# Nanobody mutations against a coiled coil domain-containing protein

The target was a coiled coil domain-containing protein from *Candidatus* Accumulibacter aalborgensis.

Target sequence: MSTRRDEYIEKMKLQLDDVNAKMSALEAKAQEAKAGAHEKYQAEMAKLREQSQLAIAKLDELRAAGEDSWETMVAEMEKLRDAFIRSFHYFKSQI

Starting nanobody (numbered sequentially along the chain): DVQLQASGGGSVQAGGSLRLSCVASQNIDDFLYMGWYRQVPGSQRERVALIFVRSTLIAGSVEGRFTISRDNAKNSIYLQMNNLKPEDSAVYYCRAQGEDDYWGQGTQVTVSS

Folding the sequences together gives this model.
Amino acid sequence: MSTRRDEYIEKMKLQLDDVNAKMSALEAKAQEAKAGAHEKYQAEMAKLREQSQLAIAKLDELRAAGEDSWETMVAEMEKLRDAFIRSFHYFKSQI
Amino acid sequence: DVQLQASGGGSVQAGGSLRLSCVASQNIDDFLYMGWYRQVPGSQRERVALIFVRSTLIAGSVEGRFTISRDNAKNSIYLQMNNLKPEDSAVYYCRAQGEDDYWGQGTQVTVSS
């Protein structure tokens, strides 16, 4: 069990790291936006940062999950990852 | 449409305790998570505590002092706040994240020296 759980955690970490790197590049682009759009983009960036923080924190908790909570915590993790990725793609499409 | 009703705020001296309650108009098992945020005038809302189905997240600034819990039968979550400090003074908002993002009206917590 631990090897398969370790593999899941590592794959999830790589996926979150990839989106976070892309998010950092997008943040620089959003800061160059016109003043009229600046406030909107800053609000969307704050939402993305919160979703990223939640996903990272959940992944850290998953490392300590017991056998009886693993499947439920994986479901929670995947929903957080999906929400973060959806919000990222939406924001990218607006810039 | 989801309604969230927060209550339990008030005034307390530093070192005291308060318990906040948030009642949802539907079964809270349907949400991805619920939690508490707080806001001081002029600042953005900050995350205090979240509760998922099998786990919780607590902000570092309140770790060891605040505890979040749920009672599914009452469609409620609670925030037990112990050893309160003046910097904990804020309006506390209940949040539920489902298909949409829902917020309660807030309850004022005031901690005096």

All structures and effects on binding reported here were computed by a prediction model, not measured in a laboratory.

## CDR1 and CDR2 around target Leu80

Step 1 applied Leu32→Phe + Phe52→Tyr + Leu57→Asn to the starting nanobody, the initial template. Leu32 had rested against target Lys79 and Leu80, Phe52 against target Lys58, Glu76 and Leu80, and Leu57 against target Ala57 and Glu61. The variant came out far behind in the prediction and could not be placed reliably. Added bulk and polarity may have disturbed these nonpolar contacts.

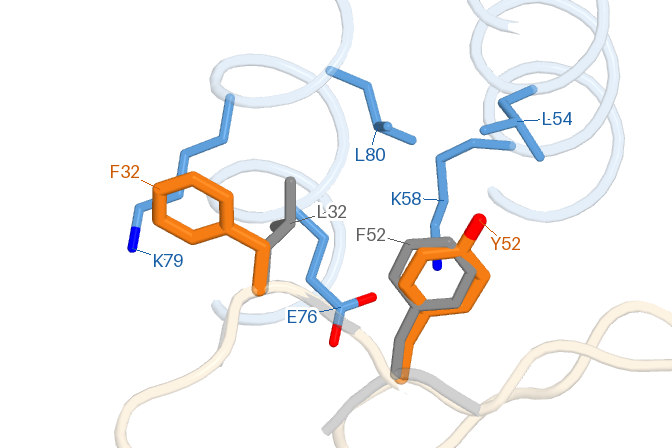
Phe52→Tyr and Leu32→Phe overlaid on the template's pose near target Lys58, Glu76, Lys79 and Leu80, with old side chains gray, new ones orange and target residues blue. In every panel, a dashed line is a polar contact in that particular model; only those that persist from model to model count as bonds in the text.

Step 2, Leu32→Ile + Tyr33→Lys + Phe52→Val, changed both residues touching target Leu80, along with the tyrosine lying on target Leu54. Predicted affinity decreased sharply, and no dependable binding mode emerged. Removing both rings probably left the target's leucines poorly covered.

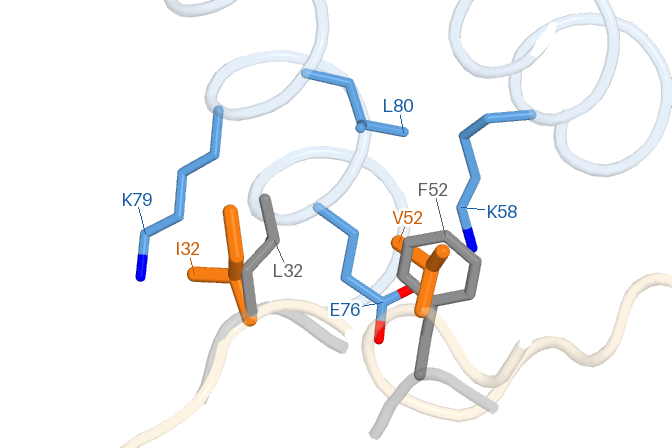
Leu32→Ile and Phe52→Val overlaid on the template's pose near target Lys58, Glu76, Lys79 and Leu80.

Step 3 was Phe52→His + Val53→His + Thr56→Lys. Phe52 had reached target Lys58, Glu76 and Leu80, Val53 had touched target Thr72 and hydrogen-bonded through its backbone to Glu76, and Thr56 had grazed target Glu61. The variant outperformed the template in silico and replaced it. The pose shifted: His52 lay on target Leu54 and Leu80, His53 met target Glu76, and Lys56 had no lasting partner. Binder Tyr33 gained a hydrogen bond to target Glu50, while binder Leu32 exchanged target Lys79 for Gln51 and Ala83. The new seating may explain the gain.

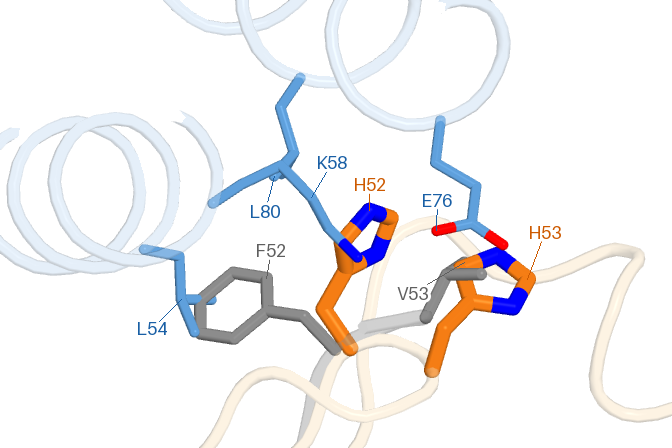
Phe52→His and Val53→His, with the old binder overlaid on the new pose, near target Leu54, Lys58, Glu76 and Leu80.

## CDR1 and CDR3 near target Lys47, Glu50 and Ala83

In step 4, Leu32→Met + Arg95→Lys replaced a leucine touching target Gln51, Leu80 and Ala83 and an arginine paired with target Glu50. The change was predicted to destabilize the complex. Lys95 kept the salt bridge, but Met32 reached only target Ala83, and binder Arg47 lost its own bridge to target Glu50. Thinner nonpolar contact was a plausible cause.

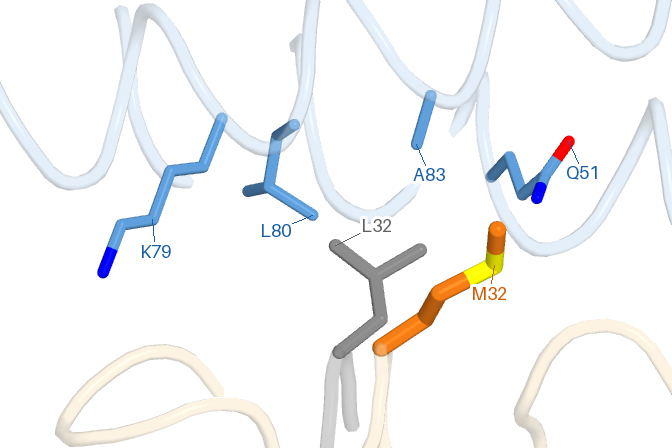
Leu32→Met near target Gln51, Lys79, Leu80 and Ala83.

Step 5, Leu32→Asp + Leu57→Ile + Arg95→Pro, altered the same two residues plus Leu57, which now lay on target Gln53 and Leu54. It underperformed badly in silico, with no trustworthy placement. Aspartate is poorly suited to a nonpolar patch, and proline cannot form a salt bridge, so either could have contributed.

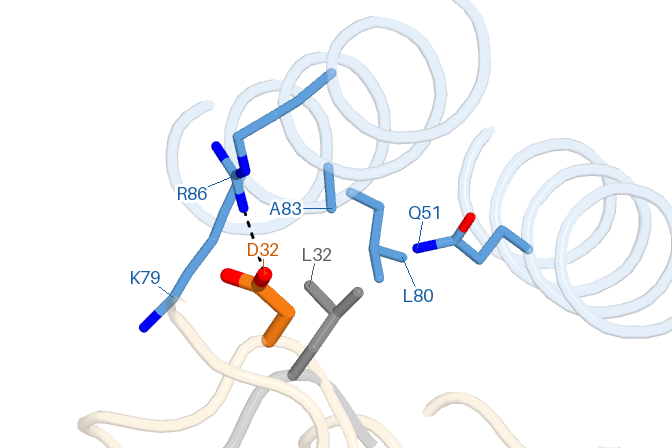
Leu32→Asp near target Gln51, Lys79, Leu80, Ala83 and Arg86.

Step 6 tested Asp101→Gly, at a CDR3 residue salt-bridged to target Lys47. Predicted affinity was essentially unchanged, and the template was retained. Gly101 made no steady contact, and the bridge from binder Arg47 to target Glu50 also disappeared. Neither ion pair seemed essential here.

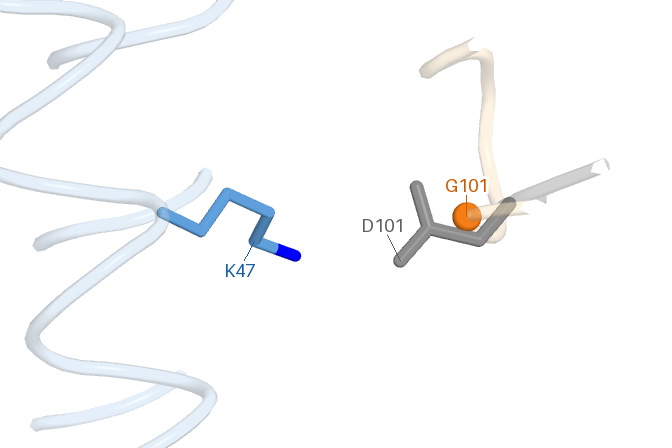
Asp101→Gly near target Lys47.

## CDR2 along target Gln53 to Glu61

Step 7, Lys56→Thr, reverted a residue with no persistent target contact. The variant came out level in the prediction, so Lys56 stayed. Threonine found no regular partner either, suggesting that this position had contributed little in step 3.

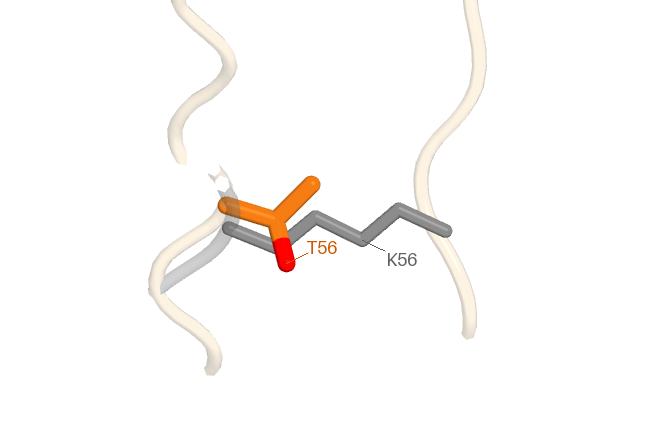
Lys56→Thr, with no target residue close enough to be drawn.

Step 8 combined Arg54→Tyr + Ser55→Lys. Arg54 had sat near the like charge of target Lys58, and Ser55 had hydrogen-bonded to target Lys58 and Glu61. Predicted affinity decreased steeply, and the binder's position became uncertain. A long, positive side chain at 55 may have broken those bonds and repelled target Lys58.

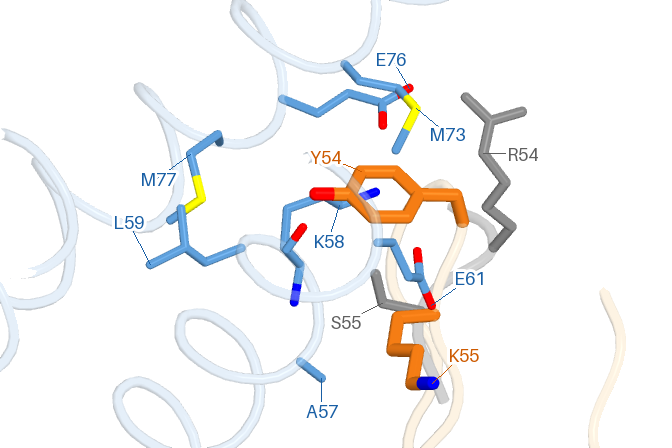
Arg54→Tyr and Ser55→Lys overlaid on the template's pose near target Ala57, Lys58, Glu61 and Glu76.

Step 9, Arg54→Tyr + Leu57→Val, replaced the same arginine and the leucine on target Gln53 and Leu54. This pair came out behind in the prediction. Tyr54 only brushed target Glu61, and Val57 kept the leucine's partners. Binder Ser55 settled against target Lys58, while binder Arg47 lost its bridge to target Glu50. These contacts did not clearly explain the decline, although its smaller size pointed to Lys55 as an added burden in step 8.

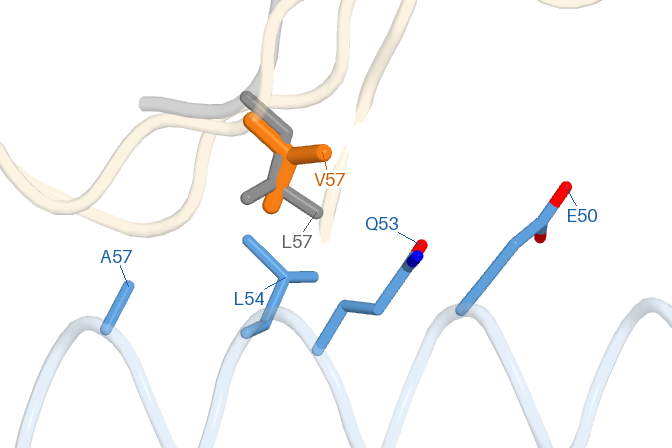
Leu57→Val near target Glu50, Gln53, Leu54 and Ala57.

In step 10, His52→Phe + Lys56→Thr restored two starting residues, replacing the histidine on target Leu54 and Leu80 and the unengaged lysine. Predicted affinity increased, and the variant became the template. Phe52 covered both leucines and extended to target Lys58 and Glu76, while Thr56 skimmed target Ala57. Binder Leu32 regained target Lys79, although binder Asp101 lost its salt bridge. Since Lys56→Thr alone had been neutral, the more hydrophobic ring at 52 probably drove the gain. This template differed from the start only by Val53→His, implicating that mutation in the earlier advance.

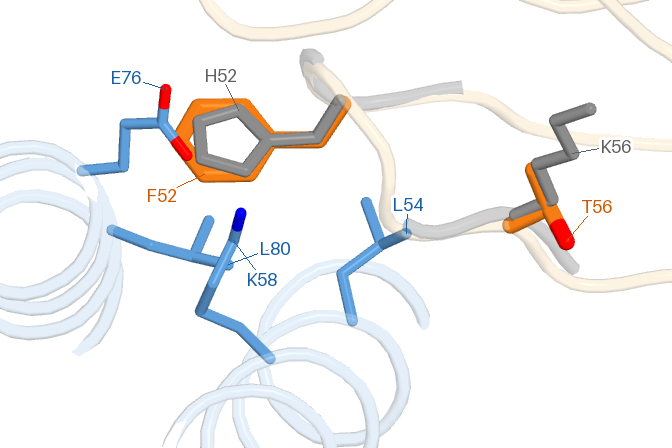
His52→Phe and Lys56→Thr, shown with target Leu54, Lys58, Glu76 and Leu80.

## The surface around target Leu54

Step 11 introduced Leu32→Ser + Tyr33→Phe + Phe52→Val. Leu32 had touched target Gln51, Lys79, Leu80 and Ala83, Tyr33 had hydrogen-bonded to target Glu50 while lying on Gln51 and Leu54, and Phe52 had spanned target Leu54 and Leu80. The mutations were predicted to destabilize the complex severely, leaving its arrangement unresolved. The smaller side chains and missing hydroxyl at 33 likely weakened nonpolar and polar contacts together.

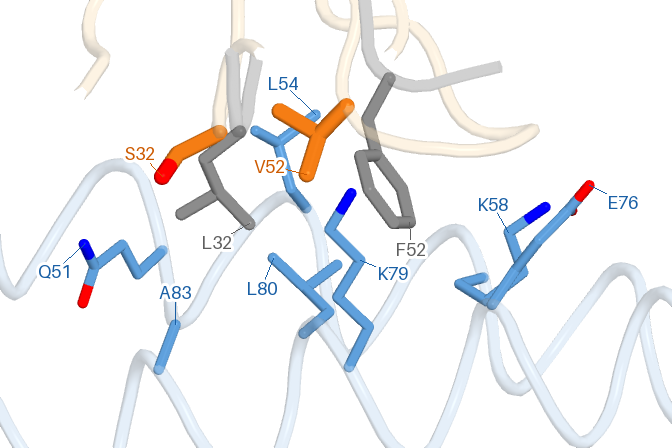
Phe52→Val and Leu32→Ser overlaid on the template's pose near target Leu54, Lys79, Leu80 and Ala83.

Step 12 was His53→Tyr + Ser55→Thr + Leu57→Trp. His53 had hydrogen-bonded to target Glu76, Ser55 had touched target Lys58 and bonded to Glu61, and Leu57 had lain on target Gln53 and Leu54. The variant came out ahead in the prediction and was carried forward. Tyr53 rested on target Glu76 and hydrogen-bonded to Lys79. Thr55 kept a bond to target Glu61 and fitted against Ala57 and Lys58, whereas Trp57 touched only target Gln53. Larger side chains that retained polar bonding may have filled the interface better, but none was tested alone.

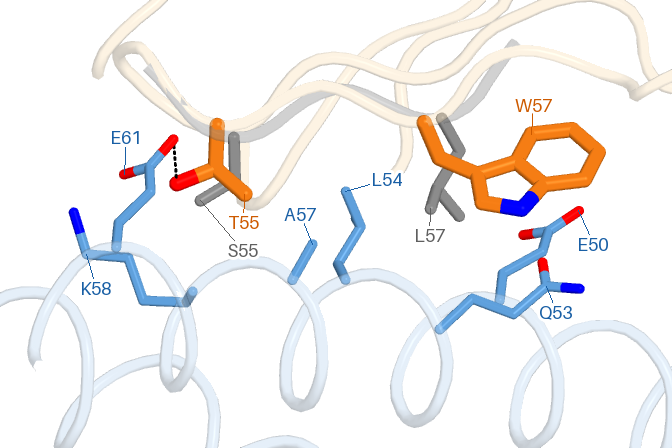
Ser55→Thr and Leu57→Trp near target Gln53, Leu54, Ala57, Lys58 and Glu61.

Step 13 made Leu50→Arg + Phe52→His + Thr55→His. Leu50 had contacted target Glu50 and Leu54, Phe52 target Leu54, Glu76 and Leu80, and Thr55 target Ala57, Lys58 and Glu61. The variant underperformed heavily in silico and lacked a credible pose. His52 had been accommodated earlier, so a charge beside target Leu54 or crowding at 55 was the likelier main cause.

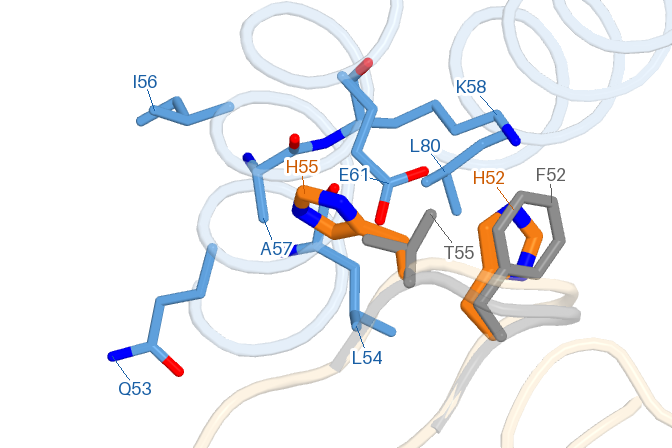
Phe52→His and Thr55→His overlaid on the template's pose near target Leu54, Ala57, Lys58, Glu61 and Leu80.

Step 14, Phe31→Asn, changed a CDR1 residue that made only glancing contact with target Lys79. Predicted affinity decreased greatly, and the binder could not be positioned with confidence. So slight a contact did not explain the loss; the ring may instead have supported the loop's shape.

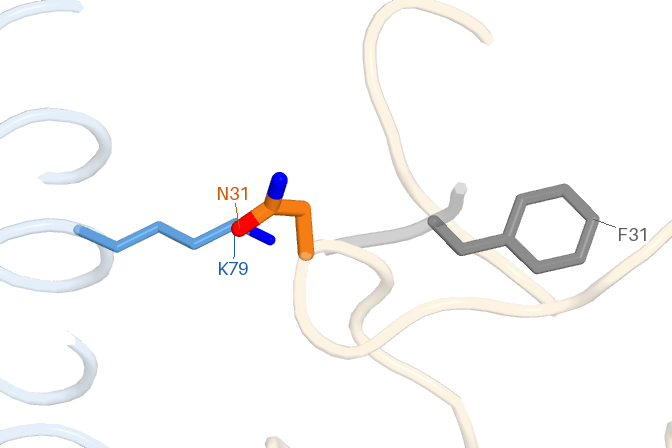
Phe31→Asn overlaid on the template's pose near target Lys79.

In step 15, Leu50→Val + Gln97→Leu altered the leucine on target Glu50 and Leu54 and a glutamine resting against target Lys47. The pair fell far behind in the prediction, with no well-defined complex. Valine may have been too short to cover target Leu54, or leucine a poor neighbour for the charged lysine.

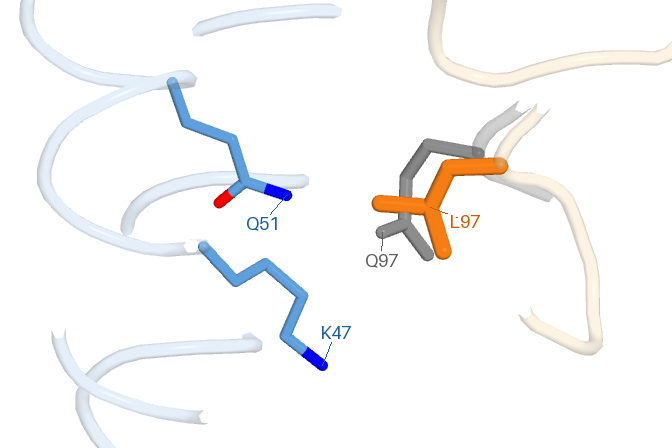
Gln97→Leu overlaid on the template's pose near target Lys47 and Gln51.

## Contacts with target Glu50, Glu61 and Lys79

Step 16 comprised Leu32→Val + Tyr33→Phe + Tyr53→Phe. Leu32 had touched target Lys79 and Ala83, and the tyrosines had hydrogen-bonded to target Glu50 and Lys79, respectively. The set was predicted to destabilize the complex strongly. Both phenylalanines kept their ring contacts but lost the hydrogen bonds, and Val32 reached only target Ala83. New contacts from binder Asp29 and Phe52 to target Lys79 apparently did not compensate. The hydroxyls probably mattered, though the shortened residue 32 confounded that reading.

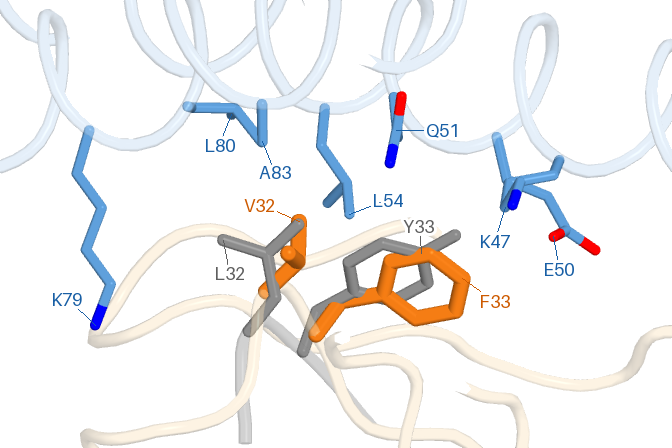
Tyr33→Phe and Leu32→Val near target Glu50, Gln51, Leu54, Lys79 and Ala83.

Step 17, Tyr33→Val + Phe52→Leu + Gln97→Leu, replaced both rings on target Leu54, one also bonded to Glu50, and the glutamine beside target Lys47. It underperformed by a wide margin in silico and yielded no reliable geometry. Smaller aliphatic side chains presumably could not reproduce the rings' broad contact or the tyrosine's hydrogen bond.

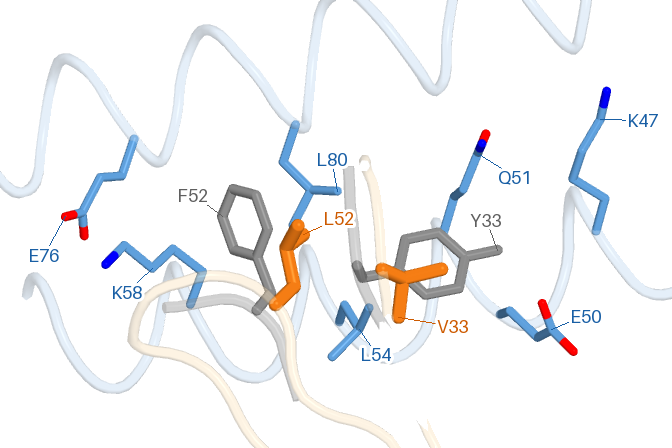
Phe52→Leu and Tyr33→Val overlaid on the template's pose near target Glu50, Leu54, Glu76 and Leu80.

Step 18 applied Leu50→Asp + Tyr53→Glu + Thr55→Ser. These residues had lain against target Glu50 and Leu54, Glu76 and Lys79, and Ala57, Lys58 and Glu61, respectively. A large decrease in predicted affinity followed, and the pose was indeterminate. Earlier templates had carried Ser55, so repulsion between the new acids and target Glu50 and Glu76 seemed the better explanation.

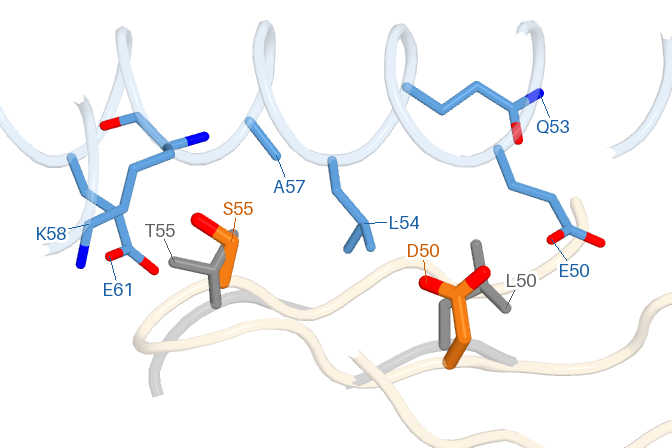
Thr55→Ser and Leu50→Asp overlaid on the template's pose near target Glu50, Leu54, Lys58 and Glu61.

Step 19 tested Arg54→Ser. In this template the arginine had formed a salt bridge with target Glu76 while remaining close to the positive target Lys58. The mutation was predicted to stabilize the complex and was kept. Ser54 hydrogen-bonded to target Glu61. That bond and relief of charge repulsion apparently outweighed the lost bridge. Tyr54 had also removed the charge, but it was tested only with other mutations and showed no such bond.

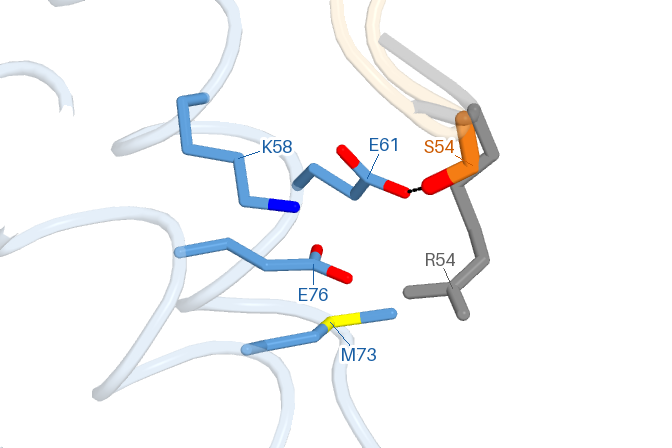
Arg54→Ser near target Lys58, Glu61, Met73 and Glu76.

## The complete interface

The step 19 design was the best overall and came out far ahead of the start in the prediction. It carried Val53→Tyr + Arg54→Ser + Ser55→Thr + Leu57→Trp, all in CDR2.

Final nanobody: DVQLQASGGGSVQAGGSLRLSCVASQNIDDFLYMGWYRQVPGSQRERVALIFYSTTWIAGSVEGRFTISRDNAKNSIYLQMNNLKPEDSAVYYCRAQGEDDYWGQGTQVTVSS

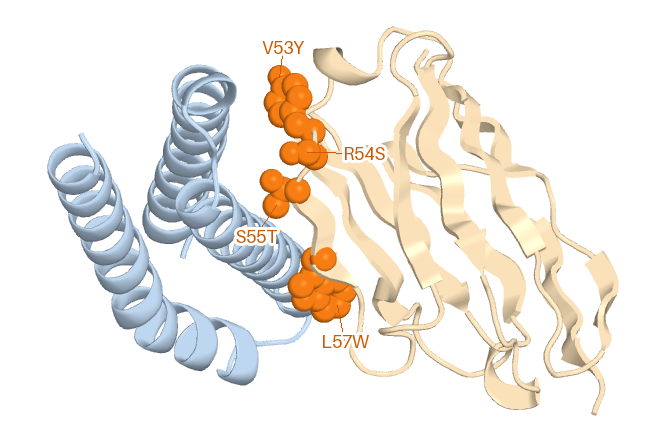
The final complex, with the target pale blue, the binder pale orange and side chains that differ from the start as orange spheres.

The predictions favored hydrophobic cover for the target's helical surface at Leu54, Leu80 and Ala83, supplied by binder Leu32, Tyr33, Leu50 and Phe52. Target Glu50 was served by hydrogen bonds from binder Tyr33 and Tyr37 and salt bridges from binder Arg47 and Arg95. In CDR2, the favored arrangement had a tyrosine at 53 reaching target Glu76 and Lys79, small hydroxyl residues at 54 and 55 bonding to target Glu61, and a tryptophan at 57 against target Gln53. Binder Phe31 was worth retaining despite its marginal contact, whereas positions 56 and 101 tolerated the changes tried.

The predictions disfavored shrinking the binder's hydrophobic residues or making them charged, removing the tyrosine hydroxyls, placing acids opposite target Glu50 or Glu76, and placing positive charge beside target Lys58. Most of these cautions came from combined mutations, so they applied more firmly to each patch than to any single residue.